# Antibody mutants against a Tybeckvirinae mRNA interferase

The starting design is an antibody Fv that sits across strands and neighbouring loops of an mRNA interferase from Tybeckvirinae. All structures and binding effects here are computed predictions, not experimental findings.

Target: MLVNNERIERGNVYYADLGERQNSRDAVQRGRRPVLVVSNNLANKYSPAITIVPLTTRNKHHLPTHVEFELPNHGEMVSNTALCEQVRTINVDQLYFKIGVLDDDIMKEVNKCLGVALSL

Starting design: VH: QVQLVQSGAEVKKPGASVKVSCKASGYTLTQNPINWMRQAPGQGLEWMGWIKPLIGKPTYADKFQGRVTFTLDTSISTAYMELSRLRSDDTAVYYCARSTTYRLGPGFPFDIWGQGTLVTVSS VL: DVVMTQSPLSLPVTLGQPASISCRSSQSLLNDDGDNYLHWYLQKPGQSPQLLIYLASKRFSGVPDRFSGSGSGTDFTLKISRVEAEDVGVYYCMQDLHTPHTFGQGTKLEIK

The predicted pose of the binder on its target:
């Protein structure tokens, strides 16, 4: 349930808690980091469970499931990668606050990379 | 101008409760987490916990569990901290501070602080 | 709880000279994302704290460039290249990687 009539919408970016790493073989993105909402807005409106893709600023070996883009941060452009192969469900309780919204052009690339990740 | 303005000083007896207000202006209260700290006379800062704005869910430092409550009243842009069963060692200046939000950055440093509220607990 | 230990606790400095404050944490503050979740605040006499440095080394908006931060993991340093009268106060390091968030004891900087 959301405070103050905030709506979680596809394309929104939130800072979220993805939990702690369990061991050195844990390849899933963890910790406090930005996440991109990719679930549809009908589901986002009525469900406490949302589907997200984690973002990272680390240099990664490029994969066909990665979407690279730059976002402003304190007067600098910061390179970011959406890791579509790590798409997952989280609870809205894991969200801290809204960071921003990605452009439609970036979201089109995310749609393509999710299709690659899931063989659609 | 972004500000957090706190309620005035209070004198309480042991066993009572105190409720400190923290009114936000110049930004929307629910955009940023609100943290509560205290500073006993002549001592350092101690984090009491925070309230996450999206769901209004507090996290309390273990030391204060069961005695402290954080709430938000978004209709008047005000956060509250209530501390119950006061003891003389609860005498301190209490601060609210907002966590800054850095776009796609980690960490929650406090960019805006309230002016502090002195709470004195004496018999 | 992560213990934050500052050194020195009292720092008398001659005006115009450099100053250095150490902060050590009982656990690493280096996150998997490559950032250190360590921040520095200054509390001037009679004022609320104000943010100086975030994420170990990043200078907050409006903070003079004579302030710099460095370090990683468990050992961090705040430096002032040339101390000015307005720099007087108590300096605190704070970590927010681990819950509860914790502060150092403070370092009181004074002009001697």
């Amino acid at each position: 349930m959301l405070v103050n009539n905030e709506r979680i919408e596809r394309g929104n970016v939130y800072y979220a808690d993805l939990g702690e790493r369990q061991n050195s073989r844990d390849a899933v993105q963890r910790g406090r980091r930005p996440v991109l909402v990719v679930s549809n807005n009908l589901a986002n409106k009525y469900s406490p469970a949302i589907t997200i893709v984690p973002l990272t600023t680390r240099n990664k070996h490029h994969l066909p499931t990665h979407v690279e883009f730059e976002l402003p941060n304190h007067g600098e452009m910061v390179s970011n990668t959406a890791l579509c192969e790590q798409v997952r469900t989280i609870n809205v309780d894991q969200l801290y606050f809204k960071i921003g919204v990605l452009d439609d052009d970036i979201m089109k690339e995310v749609n393509k990379c999710l299709g690659v990740a899931l063989s659609l | 101008q972004v500000q957090l303005v706190q309620s005035g000083a209070e004198v309480k007896k042991p066993g009572a409760s105190v409720k400190v207000s923290c009114k936000a202006s110049g930004y929307t209260l629910t955009q940023n987490p609100i943290n509560w700290m205290r500073q006993a006379p002549g001592q350092g800062l101690e984090w009491m916990g925070w309230i996450k704005p999206l769901i209004g869910k507090p996290t309390y430092a273990d030391k204060f569990q069961g005695r402290v409550t954080f709430t938000l009243d978004t209709s008047i842009s005000t956060a509250y901290m209530e501390l119950s069963r006061l003891r003389s060692d609860d005498t301190a200046v209490y601060y609210c501070a907002r966590s800054t939000t850095y776009r796609l950055g980690p960490g929650f440093p406090f960019d805006i602080w309230g002016q502090g509220t002195l709470v004195t607990v004496s018999s | 709880d992560v213990v934050m230990t500052q050194s020195p606790l009292s720092l008398p400095v001659t005006l115009g000279q450099p100053a250095s404050i150490s902060c050590r944490s009982s656990q690493s503050l280096l996150n998997d994302d490559g950032d250190n979740y360590l921040h520095w605040y200054l509390q001037k006499p009679g004022q609320s704290p104000q943010l100086l440095i975030y994420l170990a080394s990043k200078r907050f908006s409006g903070v003079p460039d004579r302030f710099s931060g460095s370090g990683s993991g468990t050992d961090f340093t705040l430096k002032i290249s040339r101390v000015e009268a307005e720099d007087v106060g108590v300096y605190y390091c704070m970590q927010d990687l681990h819950t509860p968030h914790t502060f150092g004891q403070g370092t009181k900087l004074e002009i001697k």

Numbering runs sequentially along each chain. Antibody residues are marked heavy or light.

Heavy Trp50, Lys52, Thr101 and Phe108 gather around target Tyr96 and Phe97. Heavy Leu54 lies against the target's N-terminal loop, while light Tyr37 and Asp96 meet target Arg32. Each mutant is built on and compared with the parent sequence, the best design so far.

## Light Asp33→Arg and Tyr54→Glu

Is this mutant expected to keep, gain or lose binding?

Prediction: Likely to keep it, and the parent sequence stays. Light Asp33 only grazes target Arg32 and Arg33, and its replacement puts positive charge near target Arg21 and Arg33. Light position 54 brushes target His74 either way. Heavy Gly105 gains a backbone hydrogen bond to target Tyr15. The mutated positions may be too peripheral for the repulsion to matter much.

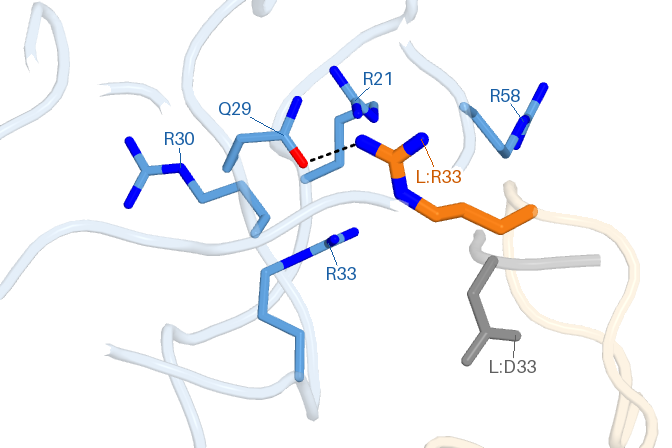
Light Asp33→Arg, with the old binder laid onto the new pose, shows the old side chain in gray, the new in orange and target residues including Arg21 and Arg33 in blue. These views use one predicted model apiece and draw its polar contacts as dashes; the text counts only contacts that most of the models share.

## Heavy Pro53→Ile and Gly56→Val

Keep or toss this pair, binding-wise?

Prediction: Toss; modelled binding worsens. Both original residues skim target Val3, and the proline also skims target Tyr96. The mutant cannot be placed reliably. Such faint contacts explain little, but proline and glycine may shape CDR-H2 in a way that branched side chains cannot.

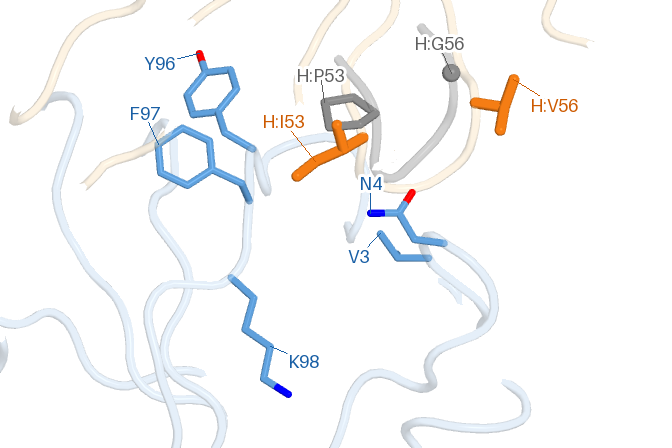
Heavy Pro53→Ile and Gly56→Val are shown with target Val3, Asn4 and Tyr96.

## Heavy Pro33→Leu and Tyr102→Leu

Is this mutant a stronger binder than the parent sequence?

Prediction: Yes, it is computed to be stronger, and both mutations carry forward. Heavy Pro33 has no consistent contact, whereas leucine rests against target Tyr96 and Phe97, a natural match of hydrocarbon and aromatic rings. Heavy Leu102 retains the contact with target His74 and adds a backbone hydrogen bond to target Asn73. Elsewhere, heavy Thr74 gains a hydrogen bond to target Asn4. Either mutation could account for the improvement.

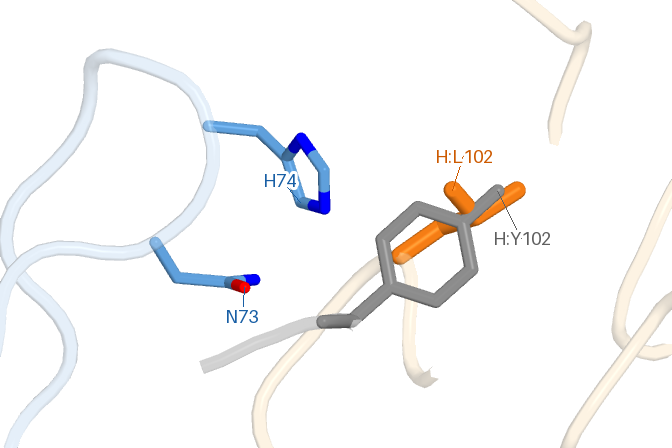
Heavy Tyr102→Leu is shown with target Asn73 and His74.

## Heavy Gly105→Ala and Phe108→Asp

Should binding hold, rise or fall with these mutations?

Prediction: Likely to fall sharply, with no dependable pose. Heavy Phe108 nestles among target Tyr15, Arg32, Tyr96 and Phe97, and the heavy Gly105 backbone hydrogen-bonds to that same Tyr15. A small, charged aspartate probably suits this largely aromatic patch poorly, and alanine may crowd the loop.

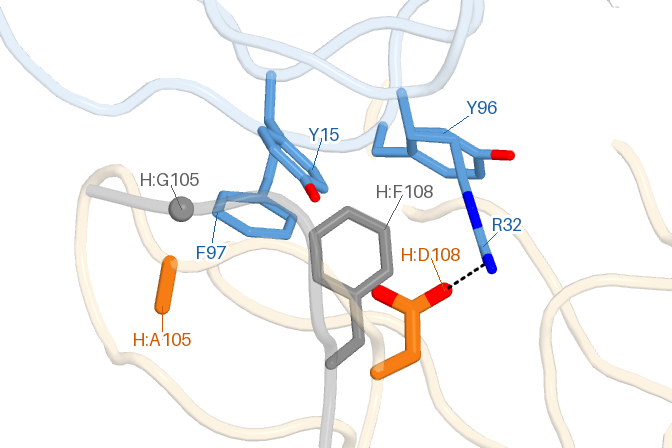
Heavy Gly105→Ala and Phe108→Asp are shown with target Tyr15, Arg32, Tyr96 and Phe97.

## Heavy Leu54→Gly and light Asp32→Trp

For binding, is this one to keep or toss?

Prediction: Toss; expected binding is far worse, and the pose is uncertain. Heavy Leu54 touches target Glu6, Tyr14 and Leu95 and pairs its backbone with that of target Val3. Glycine has no side chain to supply the packing, and tryptophan cannot reproduce the salt bridge from light Asp32 to target Arg21. Either loss could matter.

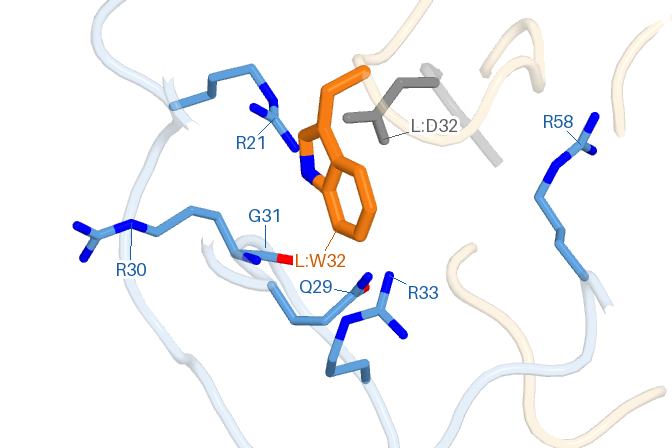
Light Asp32→Trp is shown with target Arg21, Arg33 and Arg58.

## Heavy Lys57→Arg and Phe108→Tyr

Does this mutant bind more strongly than the parent sequence?

Prediction: No, it is modelled as far weaker, without a trustworthy pose. Heavy Lys57 forms a salt bridge with target Asp93, and heavy Phe108 occupies the aromatic patch. Both mutations look conservative, yet arginine's broader tip or tyrosine's added hydroxyl may not fit.

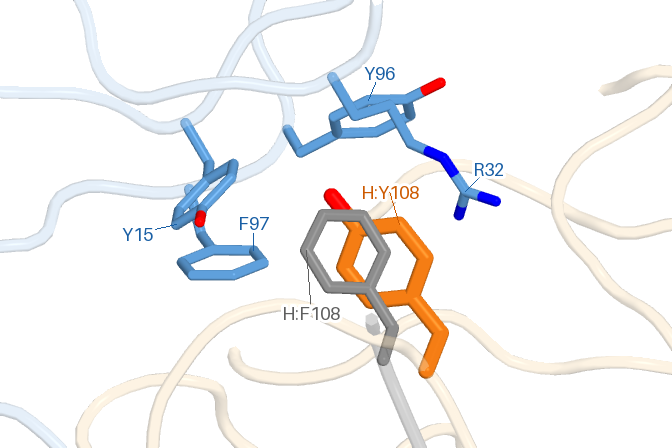
Heavy Phe108→Tyr is shown with target Tyr15, Arg32, Tyr96 and Phe97.

## Heavy Pro53→Trp and Leu54→Lys

Would this pair be expected to keep, gain or lose binding?

Prediction: Likely to lose a great deal. In the parent sequence, heavy Pro53 leans on target Tyr96, and heavy Leu54 on target Glu6, Tyr14 and Leu95. The mutant's placement is unresolved. Tryptophan may overfill the space, while lysine would bring charge to partly nonpolar surroundings.

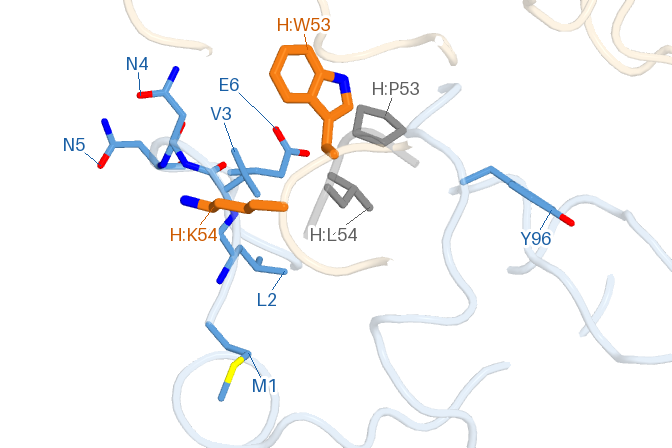
Heavy Pro53→Trp and Leu54→Lys, laid onto the earlier design's pose, are shown with target Val3, Glu6 and Tyr96.

## Heavy Leu33→Trp and Leu104→Val

Keep or toss, as far as binding goes?

Prediction: Toss; computed binding drops steeply, and no reliable pose emerges. Heavy Leu33 covers target Tyr96 and Phe97, while heavy Leu104 meets target Tyr15 and Thr57. Both replacements are hydrophobic, so shape is a plausible problem: tryptophan may be too large, or valine too short.

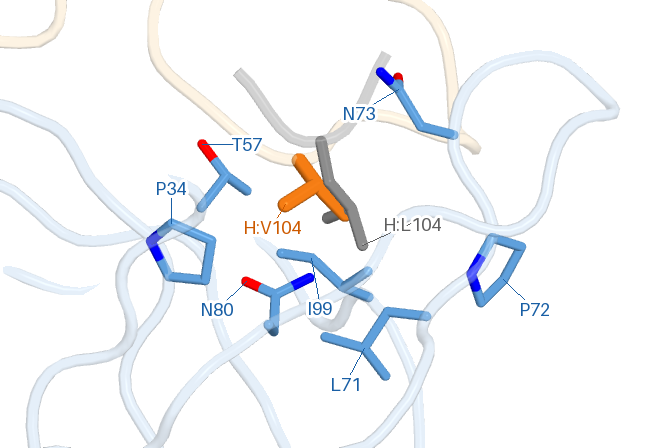
Heavy Leu104→Val is shown with target Thr57, Leu71 and Ile99.

## Heavy Lys52→Phe and Gly105→Val

Is binding stronger with these mutations?

Prediction: No, it is expected to be much weaker, with the pose in doubt. Heavy Lys52 lies along target Tyr96 and hydrogen-bonds to the backbone of target Asp93, a bond that a phenyl ring cannot make. Valine may also distort the backbone through which heavy Gly105 bonds to target Tyr15.

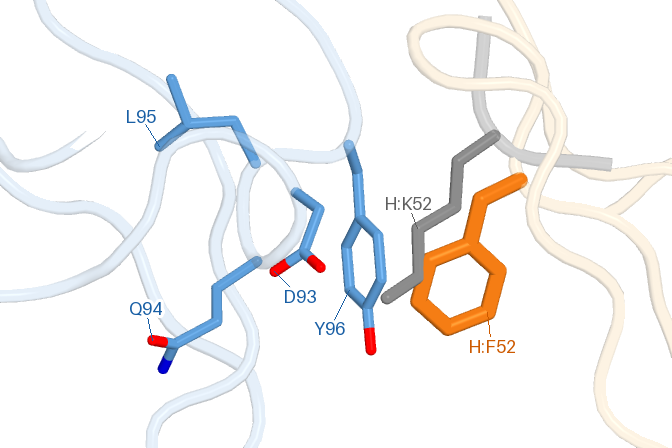
Heavy Lys52→Phe is shown with target Asp93, Leu95 and Tyr96.

## Heavy Leu54→Asn and light Leu97→Trp

Is this mutant likely to keep, gain or lose binding?

Prediction: Likely to lose binding. Heavy Asn54 trades leucine's contacts for packing against target Val3 and Tyr96 and hydrogen bonds with target Asn4 and Leu95. Light position 97 goes from grazing target Arg32 to resting on target Gly31. Heavy Thr74 loses its bond to target Asn4. The new polar bonds may not repay the loss of leucine's nonpolar packing, though the tryptophan could also contribute.

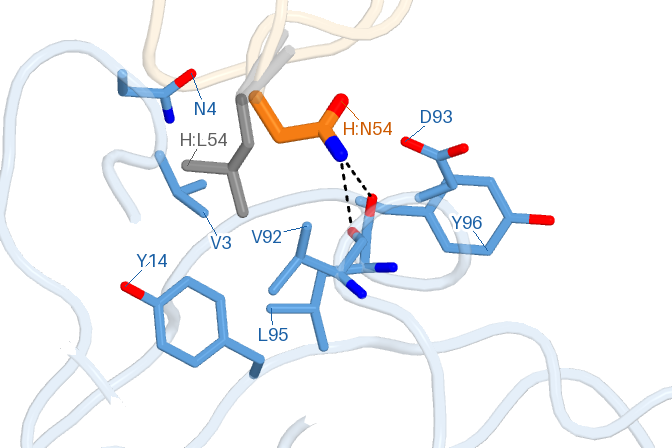
Heavy Leu54→Asn is shown with target Val3, Asn4, Leu95 and Tyr96.

## Heavy Ile55→Val and Arg103→Gly

Judged on binding, keep or toss?

Prediction: Keep; modelled binding improves, and both mutations join the parent sequence. Heavy Val55 preserves isoleucine's contact with target Asp93 and adds target Val92. Heavy position 103 bonds to target Asn73 through its backbone, so glycine keeps that link. Heavy Thr30 gains a hydrogen bond to target Glu6, and heavy Leu54 shifts from target Glu6 and Leu95 toward Tyr96 and Phe97. Together, the smaller side chains may let the loops settle better.

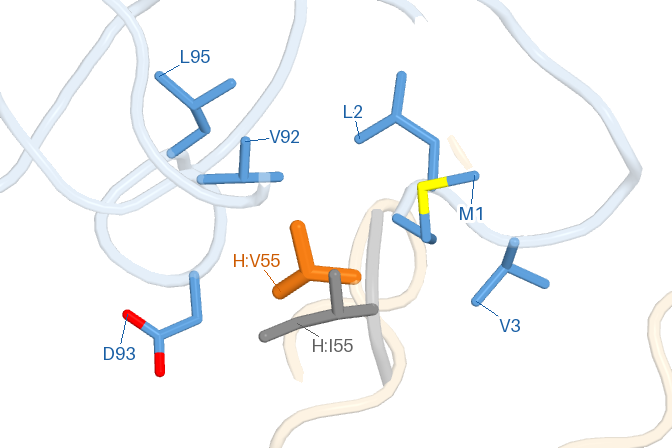
Heavy Ile55→Val is shown with target Val92, Asp93 and Leu95.

## Heavy Leu33→Met and Gly103→Ile

Does this mutant bind more tightly than the parent sequence?

Prediction: No, it is computed to be far weaker. Methionine still covers target Tyr96 and Phe97, but heavy Ile103 exchanges the backbone bond to target Asn73 for contact with target His74. The bond from heavy Thr30 to target Glu6 also disappears. Isoleucine may restrict the loop, or flexible methionine may pack less well.

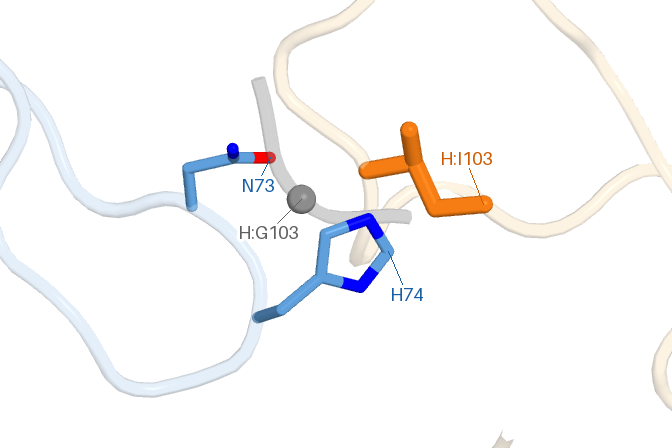
Heavy Gly103→Ile is shown with target Asn73 and His74, the old binder laid onto the new pose.

## Heavy Gly103→Leu and Gly107→Ala

Is binding expected to hold, rise or fall here?

Prediction: Likely to fall a long way. Heavy Leu103 keeps the bond to target Asn73 and adds packing with target Glu76 and Val78. Heavy position 107 skims target Arg32 either way. These local contacts do not explain the drop. Replacing glycines may reshape CDR-H3 and shift the interface, since light Tyr37 leaves target Arg32 and heavy Thr30 loses its bond to target Glu6.

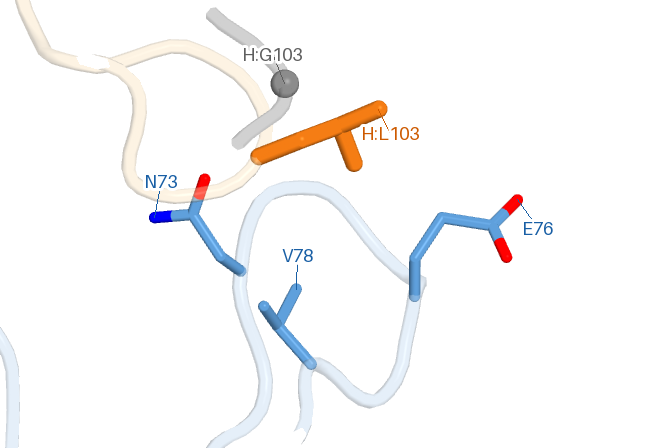
Heavy Gly103→Leu is shown with target Asn73, Glu76 and Val78.

## Heavy Trp50→Asp and light Leu97→Asp

Keep or toss these aspartates, binding-wise?

Prediction: Toss; expected binding is much worse. Heavy Trp50 presses against target Tyr96 and light Leu97 brushes target Arg32, but neither aspartate holds a lasting contact. Heavy Lys52 also loses its bond to target Asp93. Giving up aromatic cover for charge is a plausible cause.

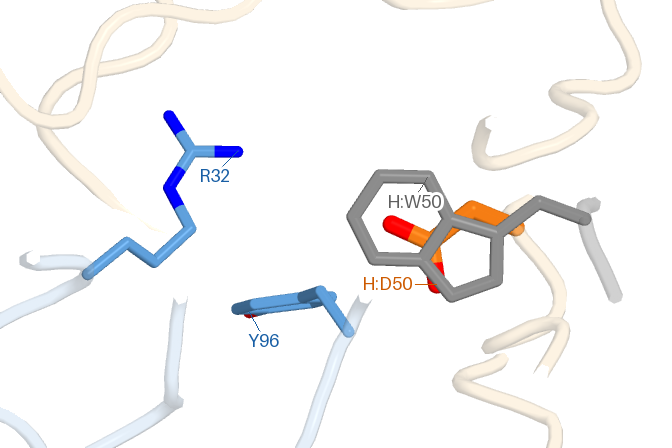
Heavy Trp50→Asp is shown with target Arg32 and Tyr96.

## Heavy Asn32→Ala and Leu102→Tyr

Is this a stronger binder than the parent sequence?

Prediction: Yes, it is modelled as stronger, and both mutations are kept. Heavy position 32 only grazes target Phe97, before and after. Heavy Leu102 by now scarcely reaches target His74, and the restored tyrosine packs against it, as suits two aromatic side chains. Heavy Lys52 gains a hydrogen bond to the backbone of target Leu95, and heavy Leu104 reaches target Ile99. The two mutations' contributions cannot be separated.

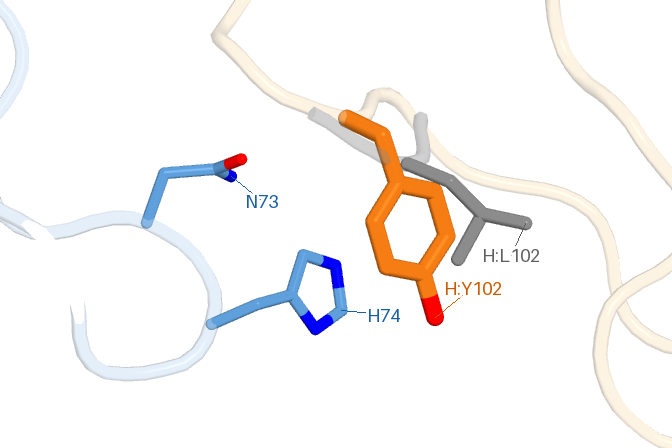
Heavy Leu102→Tyr is shown with target Asn73 and His74.

## What does this target want from a binder?

The best design carries heavy Asn32→Ala, Pro33→Leu, Ile55→Val and Arg103→Gly. It is predicted to bind far better than the start, with a confidently modelled interface.

Final design: VH: QVQLVQSGAEVKKPGASVKVSCKASGYTLTQALINWMRQAPGQGLEWMGWIKPLVGKPTYADKFQGRVTFTLDTSISTAYMELSRLRSDDTAVYYCARSTTYGLGPGFPFDIWGQGTLVTVSS VL: DVVMTQSPLSLPVTLGQPASISCRSSQSLLNDDGDNYLHWYLQKPGQSPQLLIYLASKRFSGVPDRFSGSGSGTDFTLKISRVEAEDVGVYYCMQDLHTPHTFGQGTKLEIK

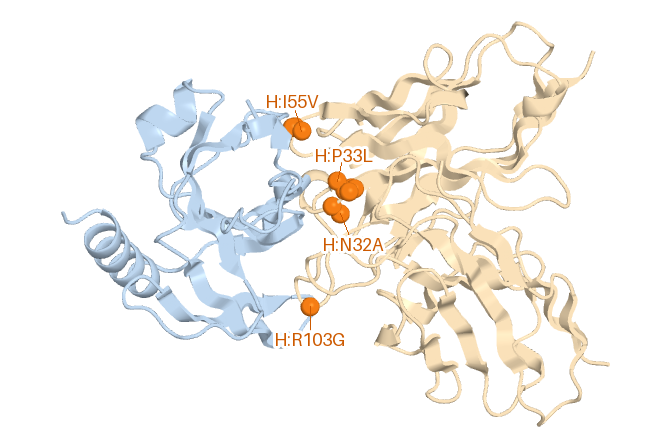
The final complex shows the target in pale blue, the binder in pale orange and side chains that differ from the start as orange spheres.

The predictions favor close-fitting hydrophobic cover around target Tyr96 and Phe97, supplied by heavy Leu33, Trp50, Leu54 and Phe108. Alongside, they favor lysines at heavy 52 and 57 for bonds to target Asp93, and compact heavy Val55 against target Val92. In CDR-H3, aromatic heavy Tyr102 meets target His74, aliphatic heavy Leu104 reaches target Leu71 and Ile99, and heavy Gly103 and Gly105 make backbone bonds to target Asn73 and Tyr15. Light Tyr37 and Asp96 give target Arg32 a ring to lie against and an opposite charge.

The predictions disfavor enlarging the loop glycines or heavy Pro53, putting polar or charged side chains in the hydrophobic positions, and assuming that a conservative swap is harmless. Because every mutant changes two residues, these preferences are inferences from pairs.